# Tuning an antibody Fv against an OmpA/MotB family protein

The target is an OmpA/MotB family protein from Alcaligenaceae.

Target sequence: MSFRISNEILFPSGQADLALTGSDVLDRLANVLARNPYPLSIEGHTDIIPIQNDRFASNWELATARATSVVRYLSRHGIASDRMRAVGYAHTRPLTTNDTPQGRSTNRRVELIMDIPPAR

Starting Fv, numbered sequentially along each chain: VH: QVQLQQPGAELVKPGASVKLSCKASGYTSSNKIIHWVKQRPGHGLEWIGEILIARGRTNYNEKIQKKATLTADKSSSTAFMQLSSLTSEDSAVYYCARLNVNLVLDVWGAGTTVTVSS VL: DILLTQSPAILSVSPGERVSFSCRASQSVLNYLHWYQQRTNGSPRLLIKYASQSISGIPSRFSGSGSGTDFTLSINSVESEDIANYYCQQDASGVFTFGSGTKLEIK

Modelled complex:
Amino acid sequence: MSFRISNEILFPSGQADLALTGSDVLDRLANVLARNPYPLSIEGHTDIIPIQNDRFASNWELATARATSVVRYLSRHGIASDRMRAVGYAHTRPLTTNDTPQGRSTNRRVELIMDIPPAR
Amino acid sequence: QVQLQQPGAELVKPGASVKLSCKASGYTSSNKIIHWVKQRPGHGLEWIGEILIARGRTNYNEKIQKKATLTADKSSSTAFMQLSSLTSEDSAVYYCARLNVNLVLDVWGAGTTVTVSS
Amino acid sequence: DILLTQSPAILSVSPGERVSFSCRASQSVLNYLHWYQQRTNGSPRLLIKYASQSISGIPSRFSGSGSGTDFTLSINSVESEDIANYYCQQDASGVFTFGSGTKLEIK
């Protein structure tokens, strides 16, 4: 099971600090995630455009830092820390083309992957 | 804007208990985390603990004598701290502070001055 | 236990001078260190987050630097309203710890 959240909702441009709009979404998600013990992977994604600021050396650092911010928020808000991992994929897992602004916007996201055991 | 309202003062006798309140307003999030901090006269700041109001989940400073019990009322967005078996060493200002989305204490109450007198 | 040691305990300066506050951690806190101002009879006020990041509404004369164990808060031109106690605080271990504090005075 997976959840996808746009980076524009979670973060200011080029930053890994969470925006206030992100806290409301993450609070609702935390309430859902707290209902089970399943492992979670929090995965940061960028578009192909290299970051253009002094805070992050590459889209890898940005993506990983963004995933980390989400993990830290969820941990403080009741999700057991040992359920979670933070992963940065940078631009390497696009959902669609990076050739258009709309495609790049779709690729800029955090994914939360819940590892549900197969039913038997 | 987020604001934290605390009563200004409490006068109590040694051995008694007192329950301090911290009412949060202006929050946009349902998951409010309130921290409590003690400051004795002429001393620095000492972290007591925290509470997640929506779930009542607490975390206390294990390095000091436990005097405090943290509780919350979700419907009124109010955090409480009960101090028990009071002595003169418990005379202090007690602040509440909120943990914001980026996990820093950015809004503080005005503090409640507790005076324990014989 | 992470101890935050602030030095000196008292800084005495004239208005317009540059001043620096030192905070040393007994072990690395990465950048999970924050600075607060507390005026006489006032509540603590957040000045700097994550060692060096600015806070909206705080005058630009305040800045922070450092990482790991050694951190500095600076005021590049002290004003009379800056008379206060200054505290560092860490949360790297999940336990919140405040430093011992430095008092800023005017000569």

All structures and changes in binding described here are computed, and none has been checked by experiment.

## CDR-H3 and its neighbors

Heavy-chain V101H is predicted to improve binding. In CDR-H3, Val101 lies against target Leu18, Ser23 and Tyr73. Histidine instead rests on Ala19 and Leu20 and hydrogen-bonds to the Leu18 backbone, so its flat, polar ring may suit this edge of the site better. Elsewhere, light-chain Asp91 gains a salt bridge to target Arg72, while light-chain Lys49 and heavy-chain Asn102 let go of target Asp17. This variant becomes the working design.

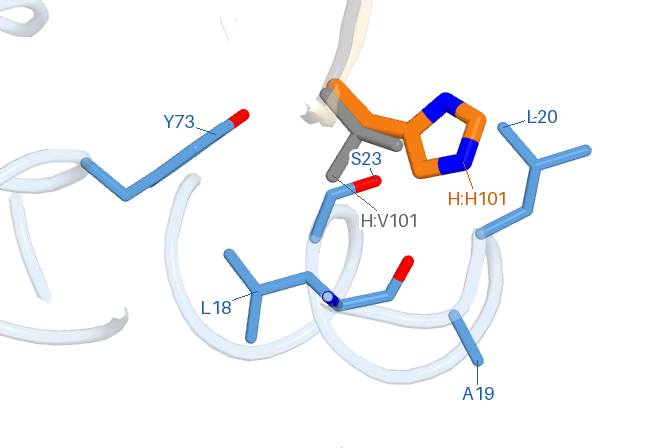
Heavy-chain V101H beside target Leu18, Ala19, Leu20, Ser23 and Tyr73, with the old side chain gray, the new one orange and target residues blue. Dashes in these pictures mark polar contacts in a single prediction; some don't hold up in repeat predictions, and the text doesn't count them.

With heavy-chain L103F and light-chain Q53E, predicted affinity falls sharply. Phenylalanine touches the same target residues as leucine: Arg72, Tyr73 and Arg76. In CDR-L2, Glu53 brings a negative charge close to target Asp17, which the neutral glutamine only grazes. Light-chain Tyr50 and Asp91 also lose their bonds to Arg72. Repulsion, a bulkier ring or both could be responsible, and neither mutation is kept.

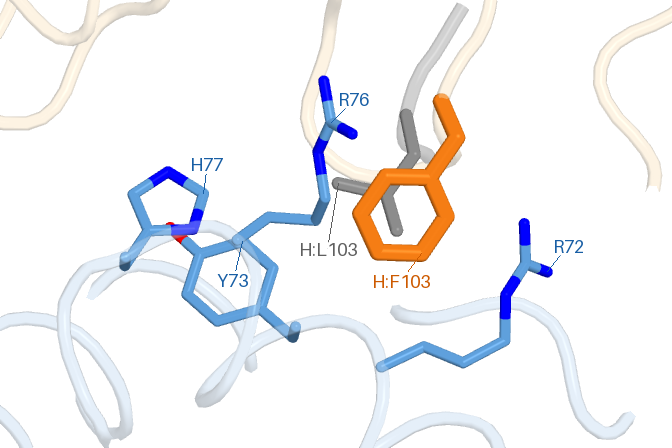
Heavy-chain L103F with target Arg72, Tyr73, Arg76 and His77.

The combination of heavy-chain R57H, N102K and L103Q with light-chain Y32L ranks far worse. His57 stays against target Gly78 but lacks arginine's hydrogen bond to the Arg76 backbone. Lys102 keeps the bond to the Leu18 backbone and reaches Asp17, and light-chain Leu32 still touches Arg72. Gln103, however, holds only Tyr73. Losing leucine's nonpolar cover over both target arginines is a plausible cost, though the four mutations cannot be separated.

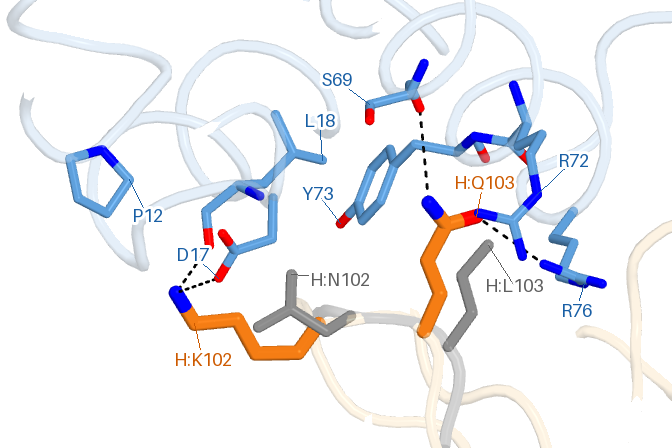
Heavy-chain L103Q and N102K near target Asp17, Leu18, Arg72, Tyr73 and Arg76.

## CDR-H1 and CDR-H2 at the helix ends

Heavy-chain R55Y and R57Q together are disfavored by the calculation. The two CDR-H2 arginines donate hydrogen bonds to the target backbone, Arg55 at His77 and Arg57 at Arg76. Tyr55 preserves only a bond to target Asn31, and Gln57 hardly reaches Gly78. Exposed carbonyls at a helix end are good partners for a long, positive side chain, so giving up both backbone bonds may explain the decline.

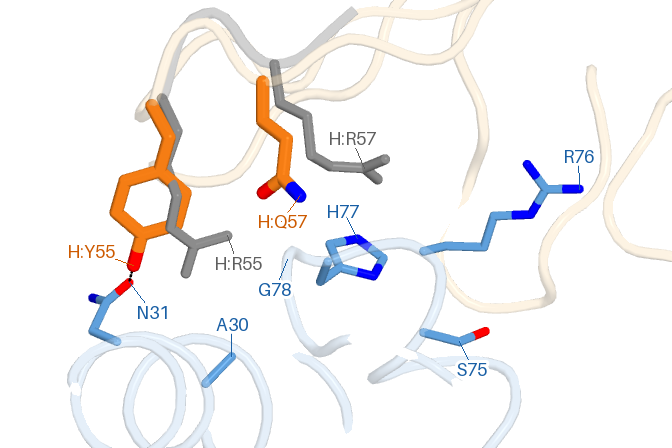
Heavy-chain R55Y and R57Q near target Asn31, Arg76, His77 and Gly78.

Predicted affinity rises with heavy-chain N31V, I33L, R57L and N102Q. The mutated residues themselves show little gain. Val31 gives up asparagine's contacts with target Asp27, Leu57 and Gln102 lose backbone hydrogen bonds, and Leu33 sits on Arg76 and His77 as isoleucine does. Heavy-chain Ser29 and Arg55 also lose bonds, to target Asp27 and Asn31 respectively.

The likely compensation is unmutated heavy-chain Lys32, which now forms salt bridges with target Asp24 and Asp27. No single mutation can be credited, and all four enter the working design.

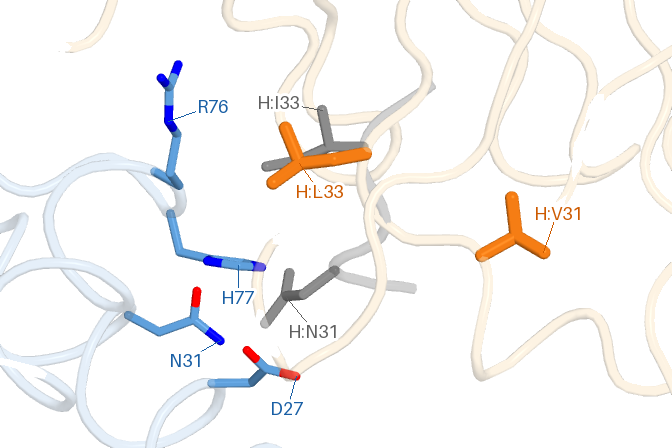
Heavy-chain I33L and N31V with target Asp27, Asn31, Arg76 and His77.

## Around target Arg72 and Arg76

Heavy-chain L99T with L103V is predicted to impair binding. In CDR-H3, Thr99 loses leucine's faint contact with target Arg76, while Val103 retains Tyr73 but no longer spans Arg72 and Arg76. Heavy-chain Leu33 also slips off His77, although light-chain Asp91 gains a backbone hydrogen bond to Arg72. Arginine has a hydrocarbon stem that nonpolar groups can lie against, and these shorter, branched residues probably cannot reach it.

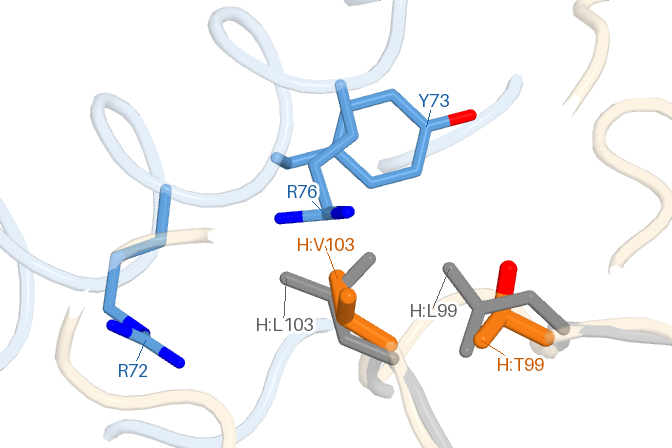
Heavy-chain L103V and L99T beside target Arg72, Tyr73 and Arg76.

Light-chain Y32R and F96I rank far below the working design. In CDR-L1, Arg32 still lies against target Arg72, but replaces a neutral ring with a like charge. In CDR-L3, Ile96 loses phenylalanine's contact with Arg76, and neighboring Gly94 loses its backbone hydrogen bond to that residue. Heavy-chain His35 picks up a bond to Arg76, apparently too little to offset removing an aromatic partner from each arginine.

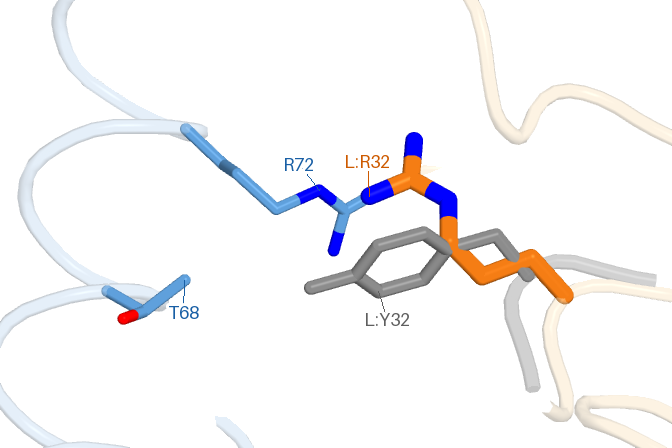
Light-chain Y32R with target Thr68 and Arg72.

The calculation favors light-chain L30G together with Y50S. Position 30 makes no lasting target contact as either residue, and Ser50 gives up the CDR-L2 tyrosine's hydrogen bond to target Arg72. The one gain is a backbone hydrogen bond from light-chain Asp91 to Arg72. Smaller side chains might let the loops settle differently, but the contacts do not fully explain the result. Both mutations are carried forward.

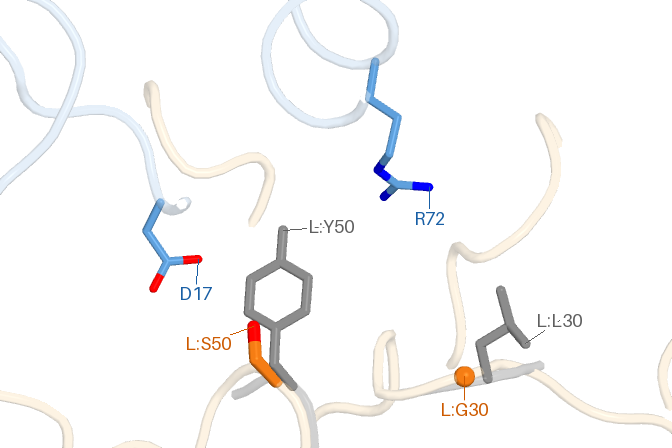
Light-chain Y50S and L30G with target Asp17 and Arg72.

Light-chain Y32M on its own ranks worse. Methionine still touches target Arg72, but the backbone bond from light-chain Asp91 to that arginine disappears. A flat aromatic ring probably positions the guanidinium group better than a flexible chain can, so Tyr32 stays.

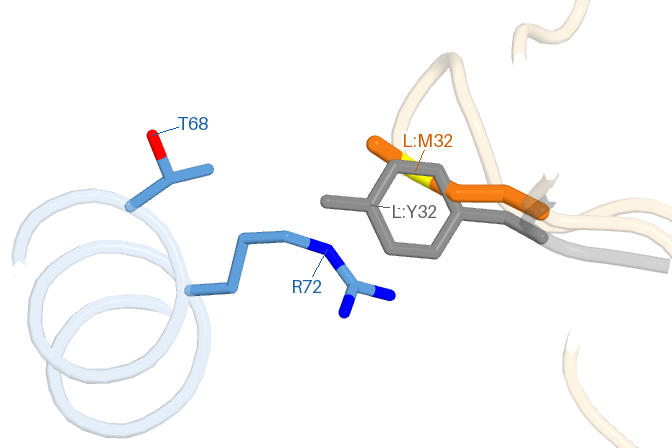
Light-chain Y32M next to target Thr68 and Arg72.

Predicted affinity drops when heavy-chain L99E, H101N and Q102A are combined with light-chain F96Y. Glu99 turns a nonpolar contact with target Arg76 into a salt bridge, and Tyr96 adds a hydrogen bond to the same arginine, but light-chain Gly94 loses its bond there. Asn101 leaves Ala19 and Leu20 for the Leu18 backbone, which Gln102 bonds to in the working design, while Ala102 touches Asp17. The new polar bonds may not repay the cost of shedding water and losing nonpolar contact.

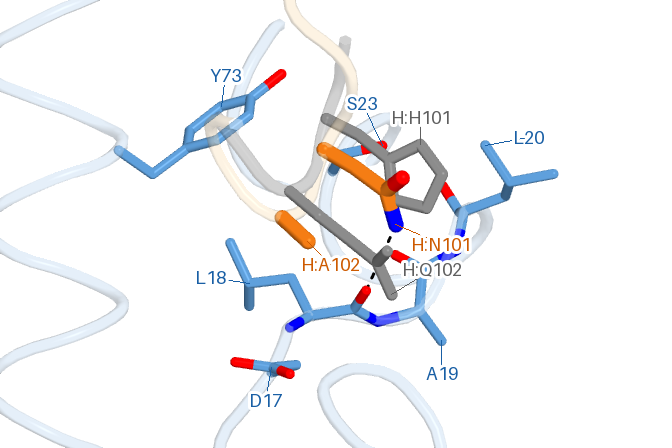
Heavy-chain H101N and Q102A near target Asp17, Leu18, Ala19 and Leu20.

Light-chain G94L leaves predicted binding essentially unchanged. The hydrogen bond from this CDR-L3 position to target Arg76 uses the binder's backbone, so it survives the mutation. Leucine adds side-chain contact with Arg76 without evident benefit, and the working design keeps glycine.

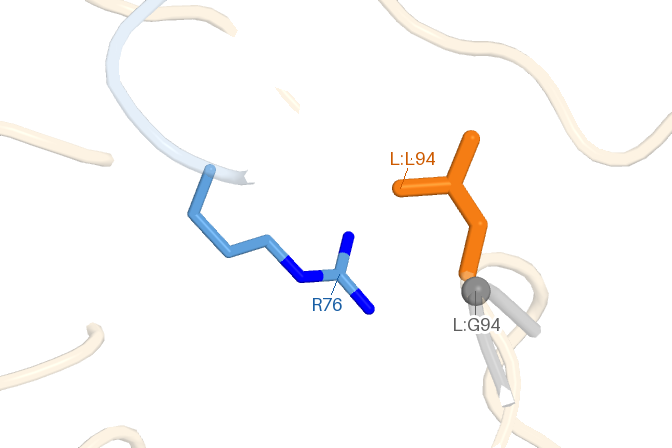
Light-chain G94L beside target Arg76.

## Across the helical face and its rim

Heavy-chain H101P is disfavored by the calculation. Histidine rests on target Ala19 and Leu20, whereas proline loses Ala19 and sits against Leu20, Ser23 and Tyr73, much like the original valine. Touching more residues does not help here. Proline lacks histidine's polar groups and restricts the backbone, either of which could matter.

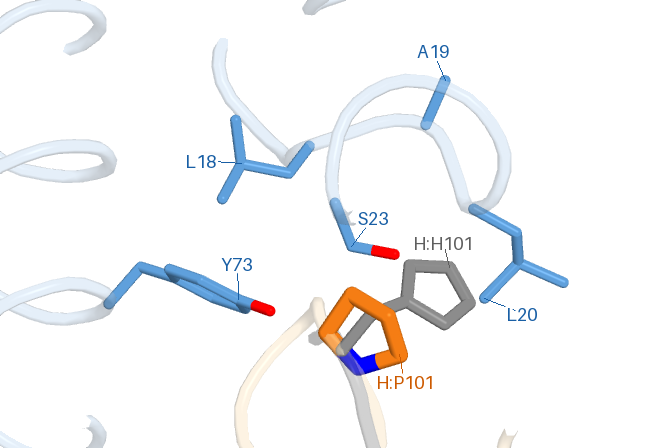
Heavy-chain H101P with target Leu18, Ala19, Leu20, Ser23 and Tyr73.

Heavy-chain L33Y and L57S with light-chain K49Y and D91K are predicted to impair binding severely. The modelled complex is too uncertain for new contacts to be read. In the working design, Leu33 fits against target Arg76 and His77, and Leu57 merely brushes Gly78. Light-chain Lys49, a framework residue, pairs with Asp17, and Asp91 pairs with Arg72. The variant removes both charge pairs and puts a positive residue in the position facing Arg72, which plausibly contributes.

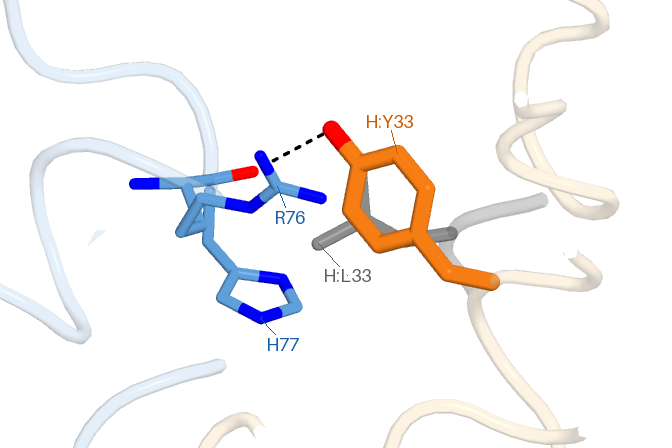
Heavy-chain L33Y with target Arg76 and His77.

A variant carrying heavy-chain L99F and light-chain Y32F, G94D and V95L ranks much worse. Phe99 keeps contact with target Arg76, and Phe32 keeps Arg72 while adding Thr68. Asp94 retains the backbone bond to Arg76 and gains a hydrogen bond to Ser81. Leu95 loses valine's marginal touch on Arg76, and heavy-chain Leu103 also comes away from it. Crowding around that arginine is possible, but these modest changes do not clearly account for so large a drop.

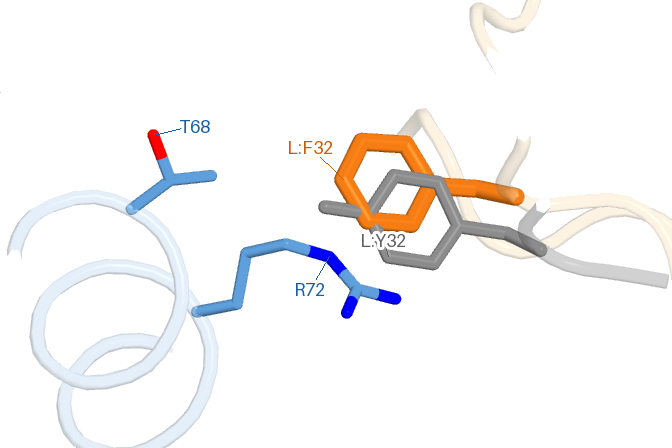
Light-chain Y32F beside target Thr68 and Arg72.

Heavy-chain K32R plus L103E sends predicted affinity steeply down. Arg32 keeps lysine's salt bridge to target Asp27 and adds bonds to Asp24, Ser23 and Tyr73, though it leaves His77. Glu103 replaces leucine's nonpolar fit with salt bridges to Arg72 and Arg76, and light-chain Gly94 again loses its bond to Arg76. Burying a carboxylate at position 103 may cost more than its bridges return, although Arg32 could share the blame.

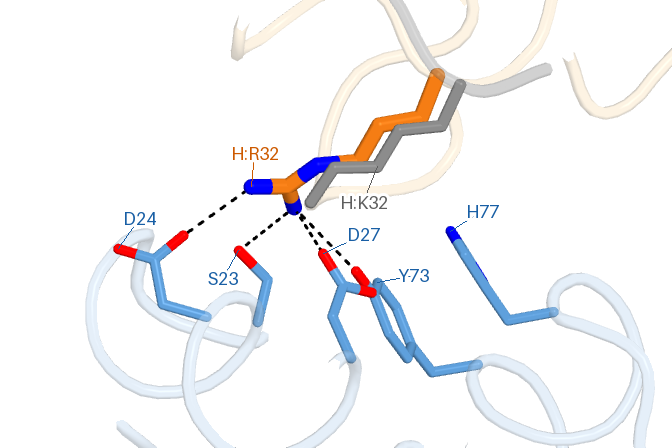
Heavy-chain K32R near target Ser23, Asp24, Asp27, Tyr73 and His77.

Heavy-chain R55W, L57T and H101L with light-chain Q53V are strongly disfavored by the calculation. Trp55 lies against target Asn31 but lacks the bond to the His77 backbone, and Thr57 loses the faint Gly78 contact. Leu101 trades Ala19 for Leu18, Ser23 and Tyr73 while keeping Leu20. Light-chain Val53 largely withdraws from target Arg55. Together, the changes suggest that greasier side chains are poor substitutes along this partly polar rim.

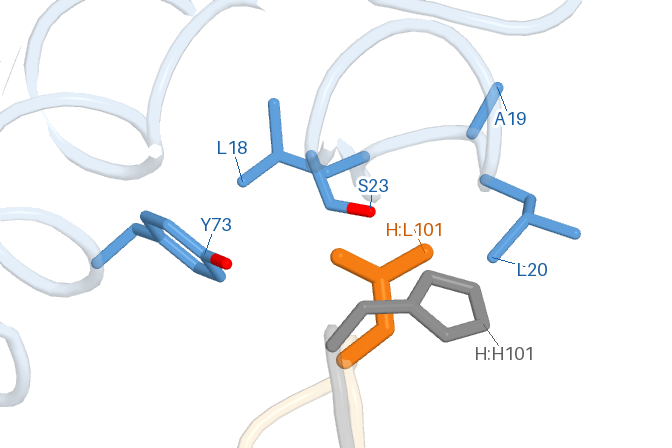
Heavy-chain H101L with target Leu18, Ala19, Leu20, Ser23 and Tyr73.

## What the target asks of a binder

The best design carries heavy-chain N31V, I33L, R57L, H101 in place of valine, and N102Q, plus light-chain L30G and Y50S. It ranks far above the starting Fv in predicted binding, and its interface is modelled with confidence.

Final sequence: VH: QVQLQQPGAELVKPGASVKLSCKASGYTSSVKLIHWVKQRPGHGLEWIGEILIARGLTNYNEKIQKKATLTADKSSSTAFMQLSSLTSEDSAVYYCARLNHQLVLDVWGAGTTVTVSS VL: DILLTQSPAILSVSPGERVSFSCRASQSVGNYLHWYQQRTNGSPRLLIKSASQSISGIPSRFSGSGSGTDFTLSINSVESEDIANYYCQQDASGVFTFGSGTKLEIK

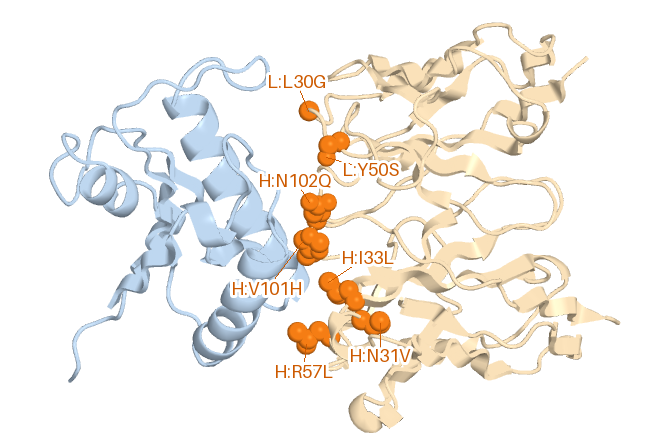
The final complex, with the target pale blue, the binder pale orange and side chains that differ from the start as orange spheres.

The predictions favor an interface centered on target Arg72, Tyr73, Arg76 and His77. Heavy-chain leucines 33, 52, 99 and 103 provide nonpolar cover, while light-chain Tyr32 and Phe96 set aromatic rings against the arginines. Light-chain Asp91 balances the charge of Arg72 and heavy-chain Glu50 that of Arg76, which also bonds to the backbone of light-chain Gly94.

At the rim, the favored design has heavy-chain Lys32 facing target Asp27, light-chain Lys49 facing Asp17, and heavy-chain Arg55 and Gln102 bonding to the backbone at His77 and Leu18. Histidine, lying on Ala19 and Leu20, is the preferred residue tried at heavy-chain 101. Small side chains suffice at light-chain 30 and 50.

The calculations argue against like charges near target Asp17 or Arg72, losing the ring at light-chain 32, and replacing heavy-chain Leu103, although much of this evidence comes from combined mutations. They also caution against trading a snug nonpolar fit for extra salt bridges.